# A nanobody on the surface of a MoaD/ThiS family protein

The surface this nanobody covers combines a helical face with neighbouring loops, and mixes acidic side chains with hydrophobic ones. It belongs to a MoaD/ThiS family protein from Gammaproteobacteria.

Target sequence: MTTVTVRIPSPLRSHADGQAELTVSGATVGEILVELARRYPALGQRLLTPEGAVRPYVNLFVGERNLNALAGLDTPLQGGEVISVLPAVAGGQRGKGIRRA

Starting nanobody: QVQLVESGGGLVQPGGSLRLSCAASRSIAGAVLLGWYRQAPGKERESVASHLYGRLKMYADSVKGRFTISRDNAKNTVYLQMNSLKPEDTAVYYCTTRYFGESELSWGQGTQVTVSS

Here is the predicted structure of the unmutated complex.
């Protein structure tokens, strides 16, 4: 059984019983998200579209790697990974806080 | 490539019910997504219902409580039960699938649903 830790950002914790981290089992990122959505329907609606895609205002990381640089929801998991759920800012990612010229 | 054939559409009065069927040419037991989309005249296609990883059913807000997606793996058939139909449900309904490793949805040809008094 492959288990990972999912980190929930502060704005979404009310949809996960106030928890900042959850332990979830699944073989791929898609299975992790679907299991989260099954356990916490309101959280699931904030993470997934009805067609099962990640909402555009949400970024997912497996460790330090953005999911978009991996195999998306089909990305396999080894166990012990940390998946971070982060809000995305409209108009792009500026995660380092420095504007580039 | 999977082929999908929808059936069960038709004309129905407001408040009525229809059940759509989608026959698949490939086993649906392994699909990571089974879904229904619809497209009304002059509008973009929208997701109506999906069944993800065999674990989670999701619905558009406009159909929650009225529509139910289901499947029969032995018959390779996906269903959409539509109750309490409204004129705004009028659209062509499309069955969709995606299997592990695929980047795009596969689509059926669609079946017309018309809700009118």
């Amino acid at each position: 059984m492959t288990t990972v830790t999912v980190r929930i950002p502060s704005p979404l914790r009310s949809h996960a019983d106030g928890q900042a981290e959850l332990t979830v089992s699944g073989a791929t990122v898609g299975e992790i998200l679907v299991e989260l959505a099954r356990r916490y329907p309101a959280l699931g609606q904030r993470l997934l579209t009805p067609e099962g895609a990640v909402r555009p205002y949400v970024n997912l990381f497996v460790g330090e790697r953005n999911l978009n640089a991996l195999a998306g929801l089909d990305t396999p998991l080894q166990g012990g990974e940390v998946i971070s759920v982060l809000p995305a800012v409209a108009g792009g990612q500026r995660g380092k806080g420095i504007r580039r010229a | 490539q999977v082929q999908l054939v929808e059936s069960g559409g038709g004309l129905v009065q407001p408040g009525g019910s229809l059940r759509l069927s989608c026959a698949a040419s490939r086993s649906i037991a392994g699909a990571v997504l089974l879904g229904w989309y619809r497209q009304a005249p002059g509008k973009e296609r929208e997701s109506v219902a999906s069944h993800l990883y065999g674990r989670l059913k999701m619905y558009a807000d406009s159909v929650k409580g009225r529509f139910t997606i289901s499947r029969d793996n032995a018959k390779n058939t996906v269903y959409l039960q539509m109750n309490s139909l409204k004129p705004e449900d009028t659209a062509v309904y499309y069955c969709t699938t995606r299997y592990f490793g695929e980047s795009e949805l596969s689509w059926g040809q669609g079946t017309q649903v018309t809700v009118s008094s």

Every structure and binding effect described here is predicted by computation, not measured. Each mutant is made from, and compared with, the best design so far, called the working design. Numbering runs sequentially along each chain and follows no antibody scheme.

At the start, the binder's CDR2 loop lies across the target helix bearing Glu31 and Val34, and reaches the target loop bearing Pro50 and Glu51. CDR1 and the framework also meet that glutamate, while CDR3 faces target Asp74.

## CDR2 on the helix, CDR3 at target Asp74

The R55N mutant is predicted to underperform the starting design. Binder Arg55, in CDR2, forms a salt bridge with target Glu31 and rests against Val34. Asparagine keeps the valine contact and hydrogen-bonds to target Glu35, while binder Met58 loses touch with target Leu48. A neutral amide may suit this acidic helix less well than a positive charge.

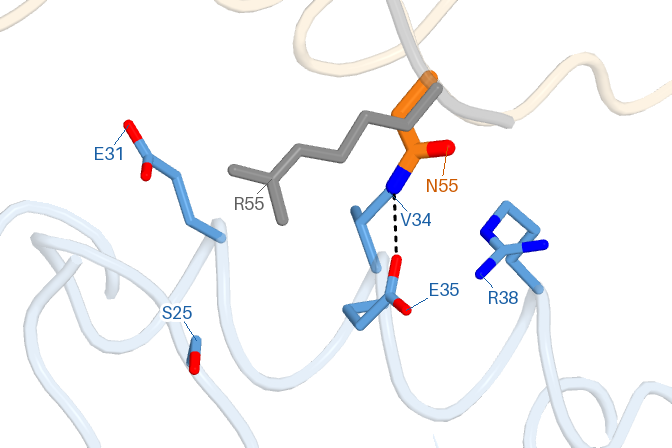
R55N near target Glu31, Val34 and Glu35, with the old side chain gray, the new one orange and target residues blue. In every panel, a dashed line is a polar contact in that particular model; the discussion ignores those that don't recur across predictions.

In the presence of Y53F and G101E, predicted binding appears greatly diminished. Binder Tyr53 in CDR2 ordinarily covers target Gly30, Glu31 and Val34, and the backbone of Gly101 in CDR3 hydrogen-bonds to target Asp74. The mutant cannot be placed reliably on the target. Repulsion between the new glutamate and Asp74 is plausible, but the missing hydroxyl could also matter.

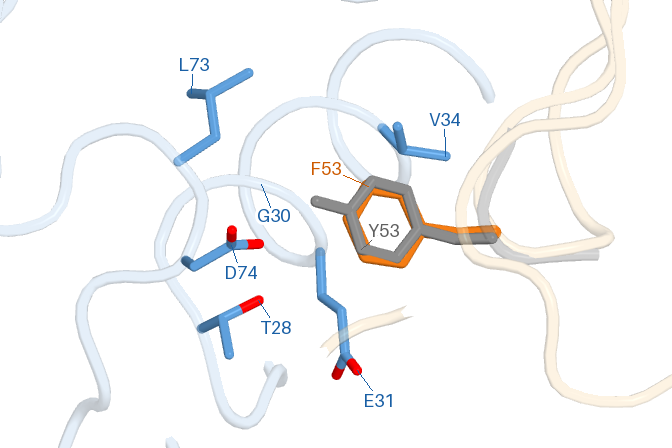
Y53F with target Gly30, Glu31, Val34 and Asp74.

R98K is predicted to make the binder neither tighter nor looser. Arg98 in CDR3 forms a salt bridge with target Asp74, whereas lysine finds no lasting partner, so the bridge seems to contribute little here. The starting sequence remains the working design.

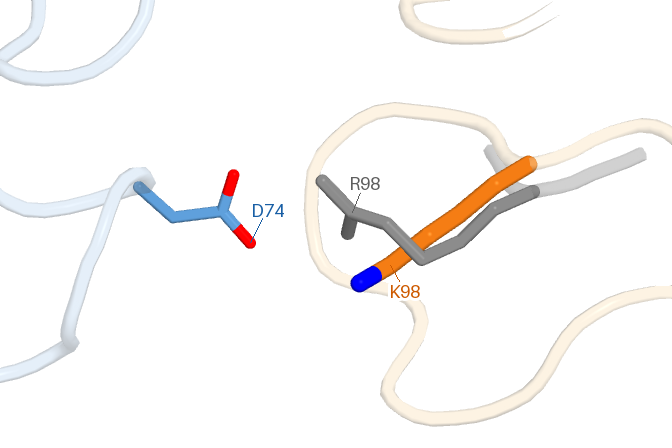
R98K beside target Asp74.

## The target's Pro50 loop

With M58N and P100 in place of Phe100 (F100P), binding is expected to increase. Met58 in CDR2 lies along target Leu48, Thr49 and Pro50; asparagine stays against Pro50 and hydrogen-bonds to its backbone. In CDR3, proline gives up most of the contact Phe100 has with target Asp74. Elsewhere, binder Leu52 gains target Glu51, and binder Arg55 gains target Glu35 and a hydrogen bond to the Ser25 backbone. The asparagine's bond may anchor the loop, though neither change is tested alone. Both enter the working design.

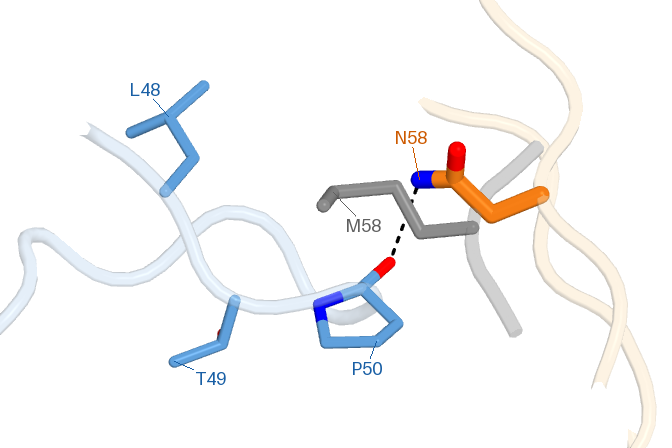
M58N with target Leu48, Thr49 and Pro50.

Here S50Y and R55K, both in CDR2, are examined, and modelled binding is sharply diminished. In the working design, binder Ser50 hydrogen-bonds to the backbone of target Pro50, and Arg55 forms salt bridges with target Glu31 and Glu35. No dependable complex emerges to show what replaces these contacts.

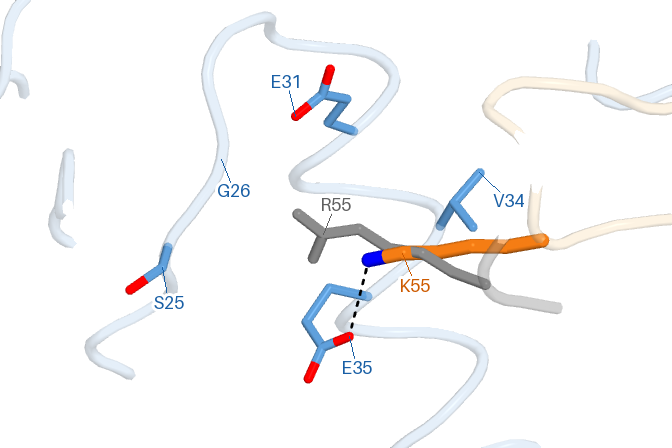
R55K with target Ser25, Glu31 and Glu35.

The S50Y mutant, on its own, is computed to perform far worse than the working design. Tyrosine forfeits the serine's hydrogen bond and only grazes target Pro50 and Glu51. Binder Leu33 in CDR1 and Tyr37 in the framework both lose target Glu51, including a hydrogen bond from Tyr37. In these surroundings, the large ring probably crowds its neighbours off the glutamate.

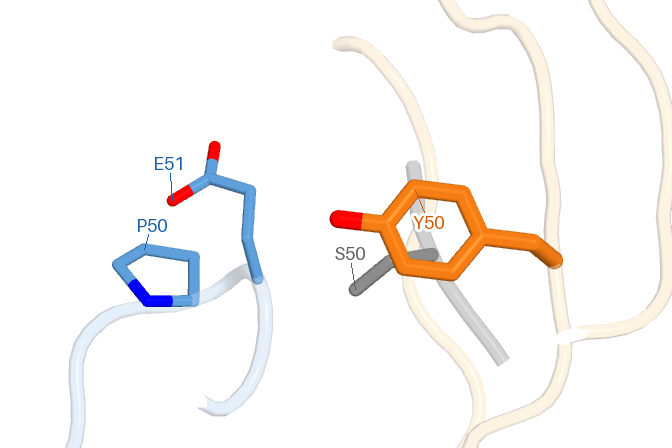
S50Y beside target Pro50 and Glu51.

## Around target Val34

The mutant carrying R55T and G101R is predicted to fall short of the working design. Binder Thr55 merely brushes target Val34 and Arg38, without the arginine's salt bridges or hydrogen bond. Binder Arg101 preserves the backbone bond to target Asp74. The lost contacts point to position 55, although the pair does not isolate it.

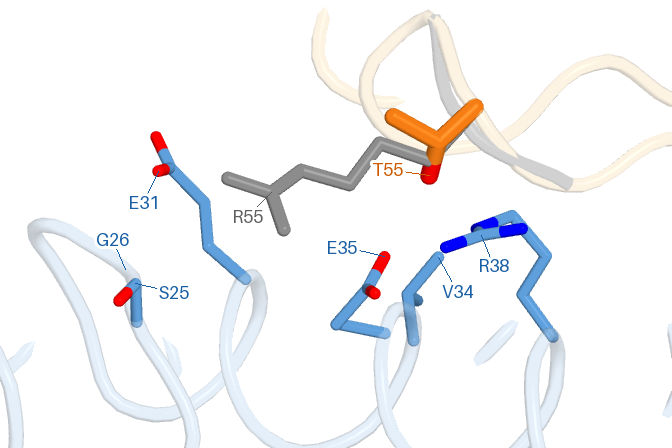
R55T with target Glu31, Val34, Glu35 and Arg38.

With R55S, L56F and G101W present, computed binding appears much weaker, and the binder's position is uncertain. Leu56 in CDR2 normally sits against target Val34 and Arg38. Enlarging it, removing the neighbouring charge and adding bulk near target Asp74 could each contribute.

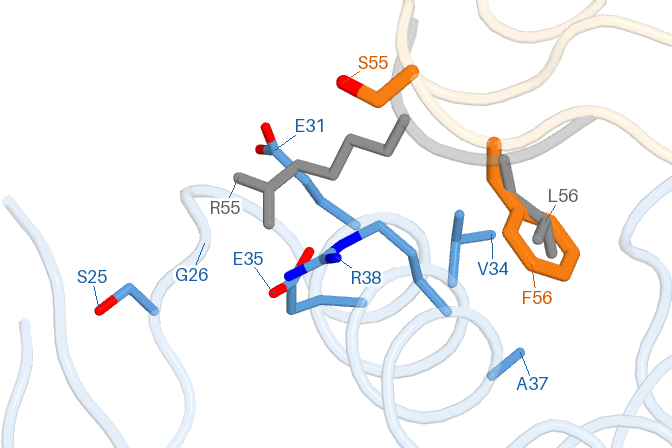
R55S and L56F, overlaid on the working design's pose, near target Glu31, Val34, Glu35 and Arg38.

Y53P, R55F and G101D likely make a far looser binder, for which the prediction offers no trustworthy arrangement. Proline removes the ring that covers the target helix and restricts the CDR2 backbone. The other changes make the binder more negative, presumably a poor match for an acidic surface.

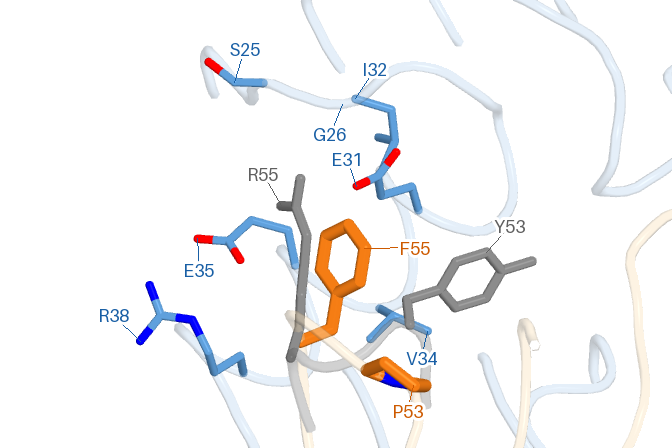
R55F and Y53P, overlaid on the working design's pose, near target Glu31, Val34 and Glu35.

Once Y53G and L56P are introduced, binding is expected to drop steeply. Both original binder side chains touch target Val34. Glycine offers no side chain and proline may distort the loop, but without a reliable structure these explanations remain guesses.

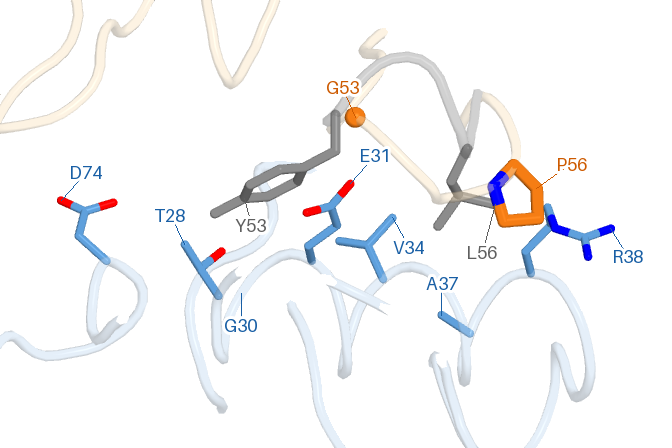
Y53G and L56P, overlaid on the working design's pose, near target Gly30, Val34 and Arg38.

Next come L52I and G101A, which greatly diminish predicted binding. Leu52 in CDR2 spans target Val34, Glu51 and Gly52, linking helix and loop. Isoleucine, which branches closer to the backbone, misses Gly52, and binder Leu56 loses target Arg38. Binder Ala101 retains the backbone bond to target Asp74, and binder Tyr53 gains a hydrogen bond to that aspartate. Leucine's shape may matter, but these modest differences do not explain so large a loss.

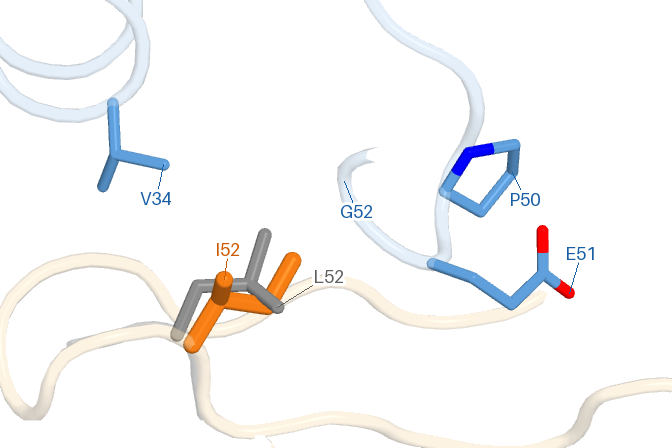
L52I with target Val34, Glu51 and Gly52.

The mutant with L52A, Y53H and R55S fares far worse than the working design in the prediction. It shrinks CDR2 side chains that face the target helix and yields no convincing complex. Lost hydrophobic surface and lost charge pairing are both reasonable suspects.

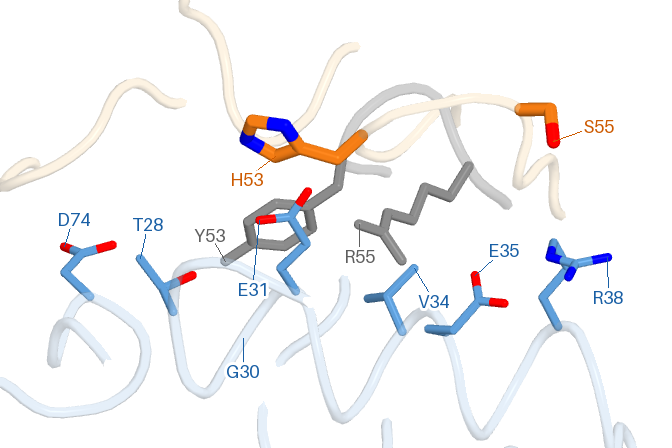
Y53H and R55S, overlaid on the working design's pose, near target Glu31, Val34 and Glu35.

The combination of L52A, L56F and G101I is predicted to trail the working design by a wide margin. Its placement is unresolved. Shrinking one binder leucine and enlarging the other may spoil their fit around target Val34, while isoleucine may strain CDR3. The working design still carries only M58N and F100P.

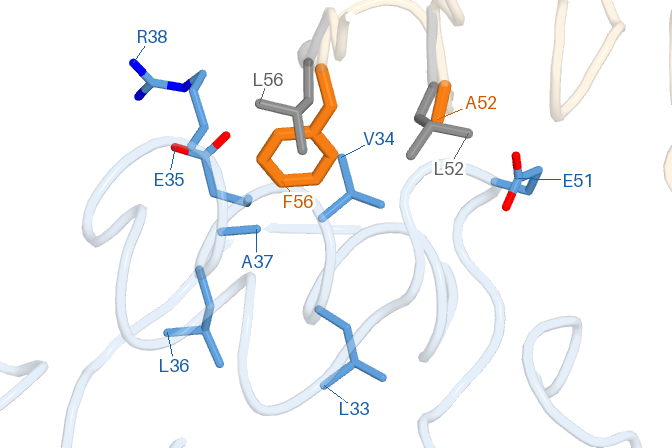
L56F and L52A, overlaid on the working design's pose, near target Val34, Arg38 and Glu51.

## Target Glu51 and the adjoining helix

In the presence of L33A, R55K and P100M, predicted binding appears enhanced. Binder Ala33 keeps only a trace of the leucine's contact with target Glu51. Binder Lys55 skims target Val34, Glu35 and Arg38 without the arginine's polar bonds, and binder Leu56 loses Arg38. In CDR3, Met100 settles against target Asp74, which proline hardly reaches, and Arg98 forms its salt bridge there again.

The CDR3 gains may outweigh the losses, but no single change can take the credit. The salt bridges at position 55 are evidently dispensable in this setting, where the positive charge remains. All three changes are carried forward.

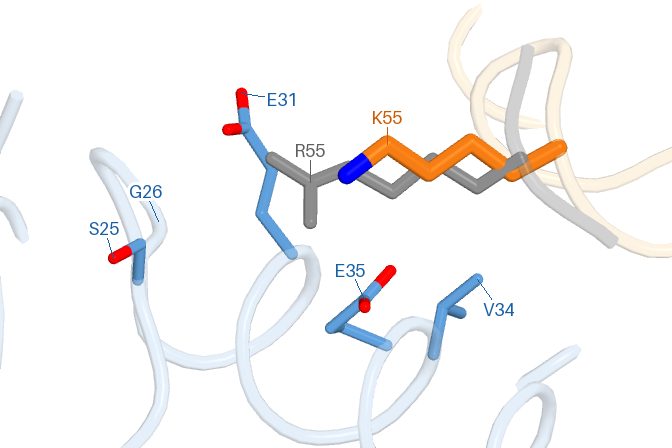
R55K with target Glu31, Val34 and Glu35.

S50Y, made on this background, is predicted to give a tighter binder. The serine's hydrogen bond goes, but the ring now lies firmly against target Pro50 and Glu51. The same change is very damaging on the earlier background, so the reversal depends on L33A, R55K, P100M or some combination. Alanine at binder position 33 is the natural candidate, since it probably frees space beside target Glu51. Tyr50 joins the working design.

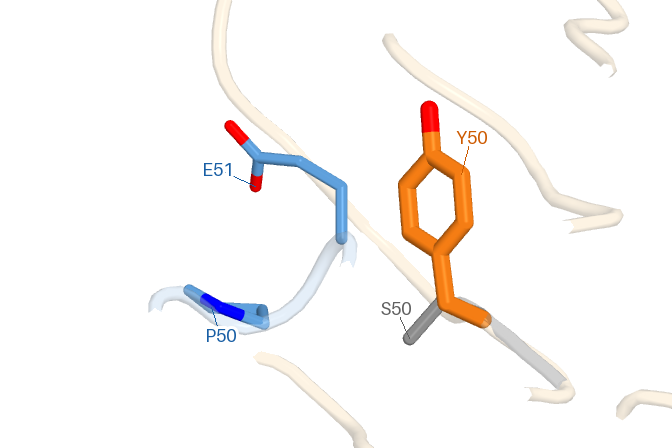
S50Y with target Pro50 and Glu51.

Once L52Y and G101E are added, binding is expected to decrease greatly, and no credible binding geometry is found. Tyrosine may be too large for the leucine's place between target helix and loop, and glutamate again brings negative charge toward target Asp74.

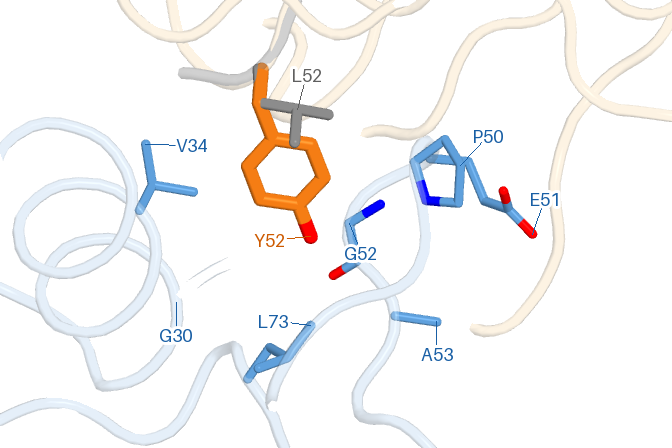
L52Y, overlaid on the working design's pose, near target Val34, Glu51 and Gly52.

## Target Asp74 and the edges of the site

Here G101Y is examined, and modelled binding is essentially unaffected. Binder Tyr101 keeps the backbone hydrogen bond to target Asp74 and also leans against that residue. The position can therefore accept bulk, at least on this background, though the added contact brings no clear benefit. The working design keeps glycine.

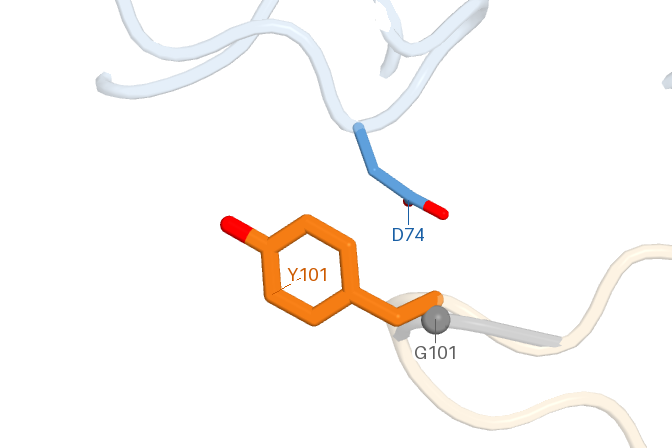
G101Y beside target Asp74.

The mutant with Y53N and E104S is computed to perform worse than the working design. Binder Asn53 retains target Val34 but leaves Gly30 and Glu31 uncovered. Position 104 in CDR3 has no persistent target contact in either form. Binder Ser47 gains a hydrogen bond to target Glu51, and binder Leu56 meets target Ala37. Loss of the ring is the likelier cause of the decline, though an indirect effect of E104S is possible.

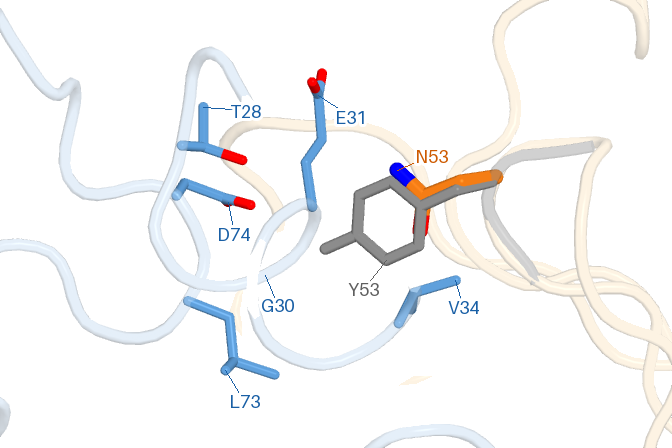
Y53N with target Gly30, Glu31 and Val34.

The pairing of N58M and G101D is predicted to underperform the working design severely. The binder shifts: Met58 loses the asparagine's hold on target Pro50 and only glances off Pro41 and Gln45, while Asp101 loses the backbone bond to target Asp74. Binder Leu52 leaves target Glu51, and binder Leu56 slides from target Val34 to Ala37. A missing anchor, charge repulsion or both could drive the movement.

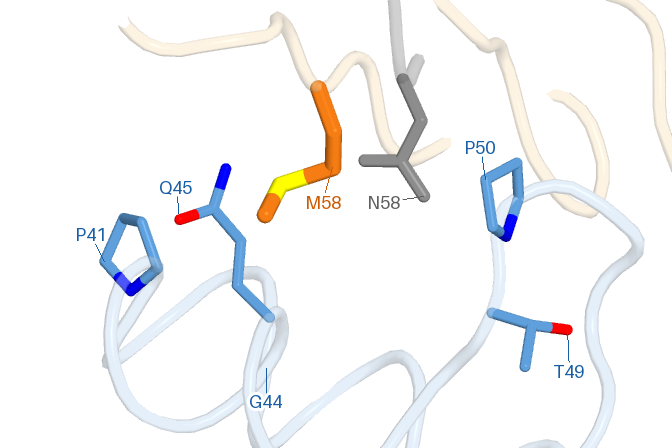
N58M with target Pro41, Gln45 and Pro50.

## The whole interface

The best design overall carries L33A, S50Y, R55K, M58N and F100M relative to the start. It is predicted to bind far better than the starting nanobody, and its interface is modelled with confidence.

Final sequence: QVQLVESGGGLVQPGGSLRLSCAASRSIAGAVALGWYRQAPGKERESVAYHLYGKLKNYADSVKGRFTISRDNAKNTVYLQMNSLKPEDTAVYYCTTRYMGESELSWGQGTQVTVSS

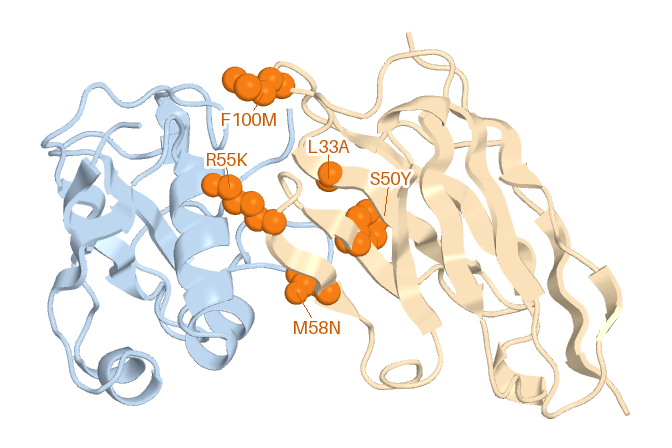
The final complex, with the target pale blue, the binder pale orange and side chains that differ from the start as orange spheres.

On the helix, the predictions favor hydrophobic cover for target Val34, supplied by binder Leu52, Tyr53 and Leu56. Every mutant altering these residues loses ground, although each carries more than one change. At binder position 55 they favor a positive charge, even without a steady salt bridge.

At the target's Pro50 and Glu51, they favor hydrogen-bond donors, binder Asn58 and Tyr37, together with the ring of Tyr50. That ring helps only on the background that includes the small Ala33, so a bulky residue should be judged together with its neighbours.

At target Asp74, the favored design offers Met100 for packing, a backbone hydrogen bond from position 101 and a salt bridge from Arg98, though lysine at 98 does about as well in the starting design. Glycine and tyrosine both serve at 101. The predictions argue against acidic residues there, against neutral replacements at 55 and against reshaping the CDR2 side chains around target Val34, with the caution that most of this evidence comes from combined changes.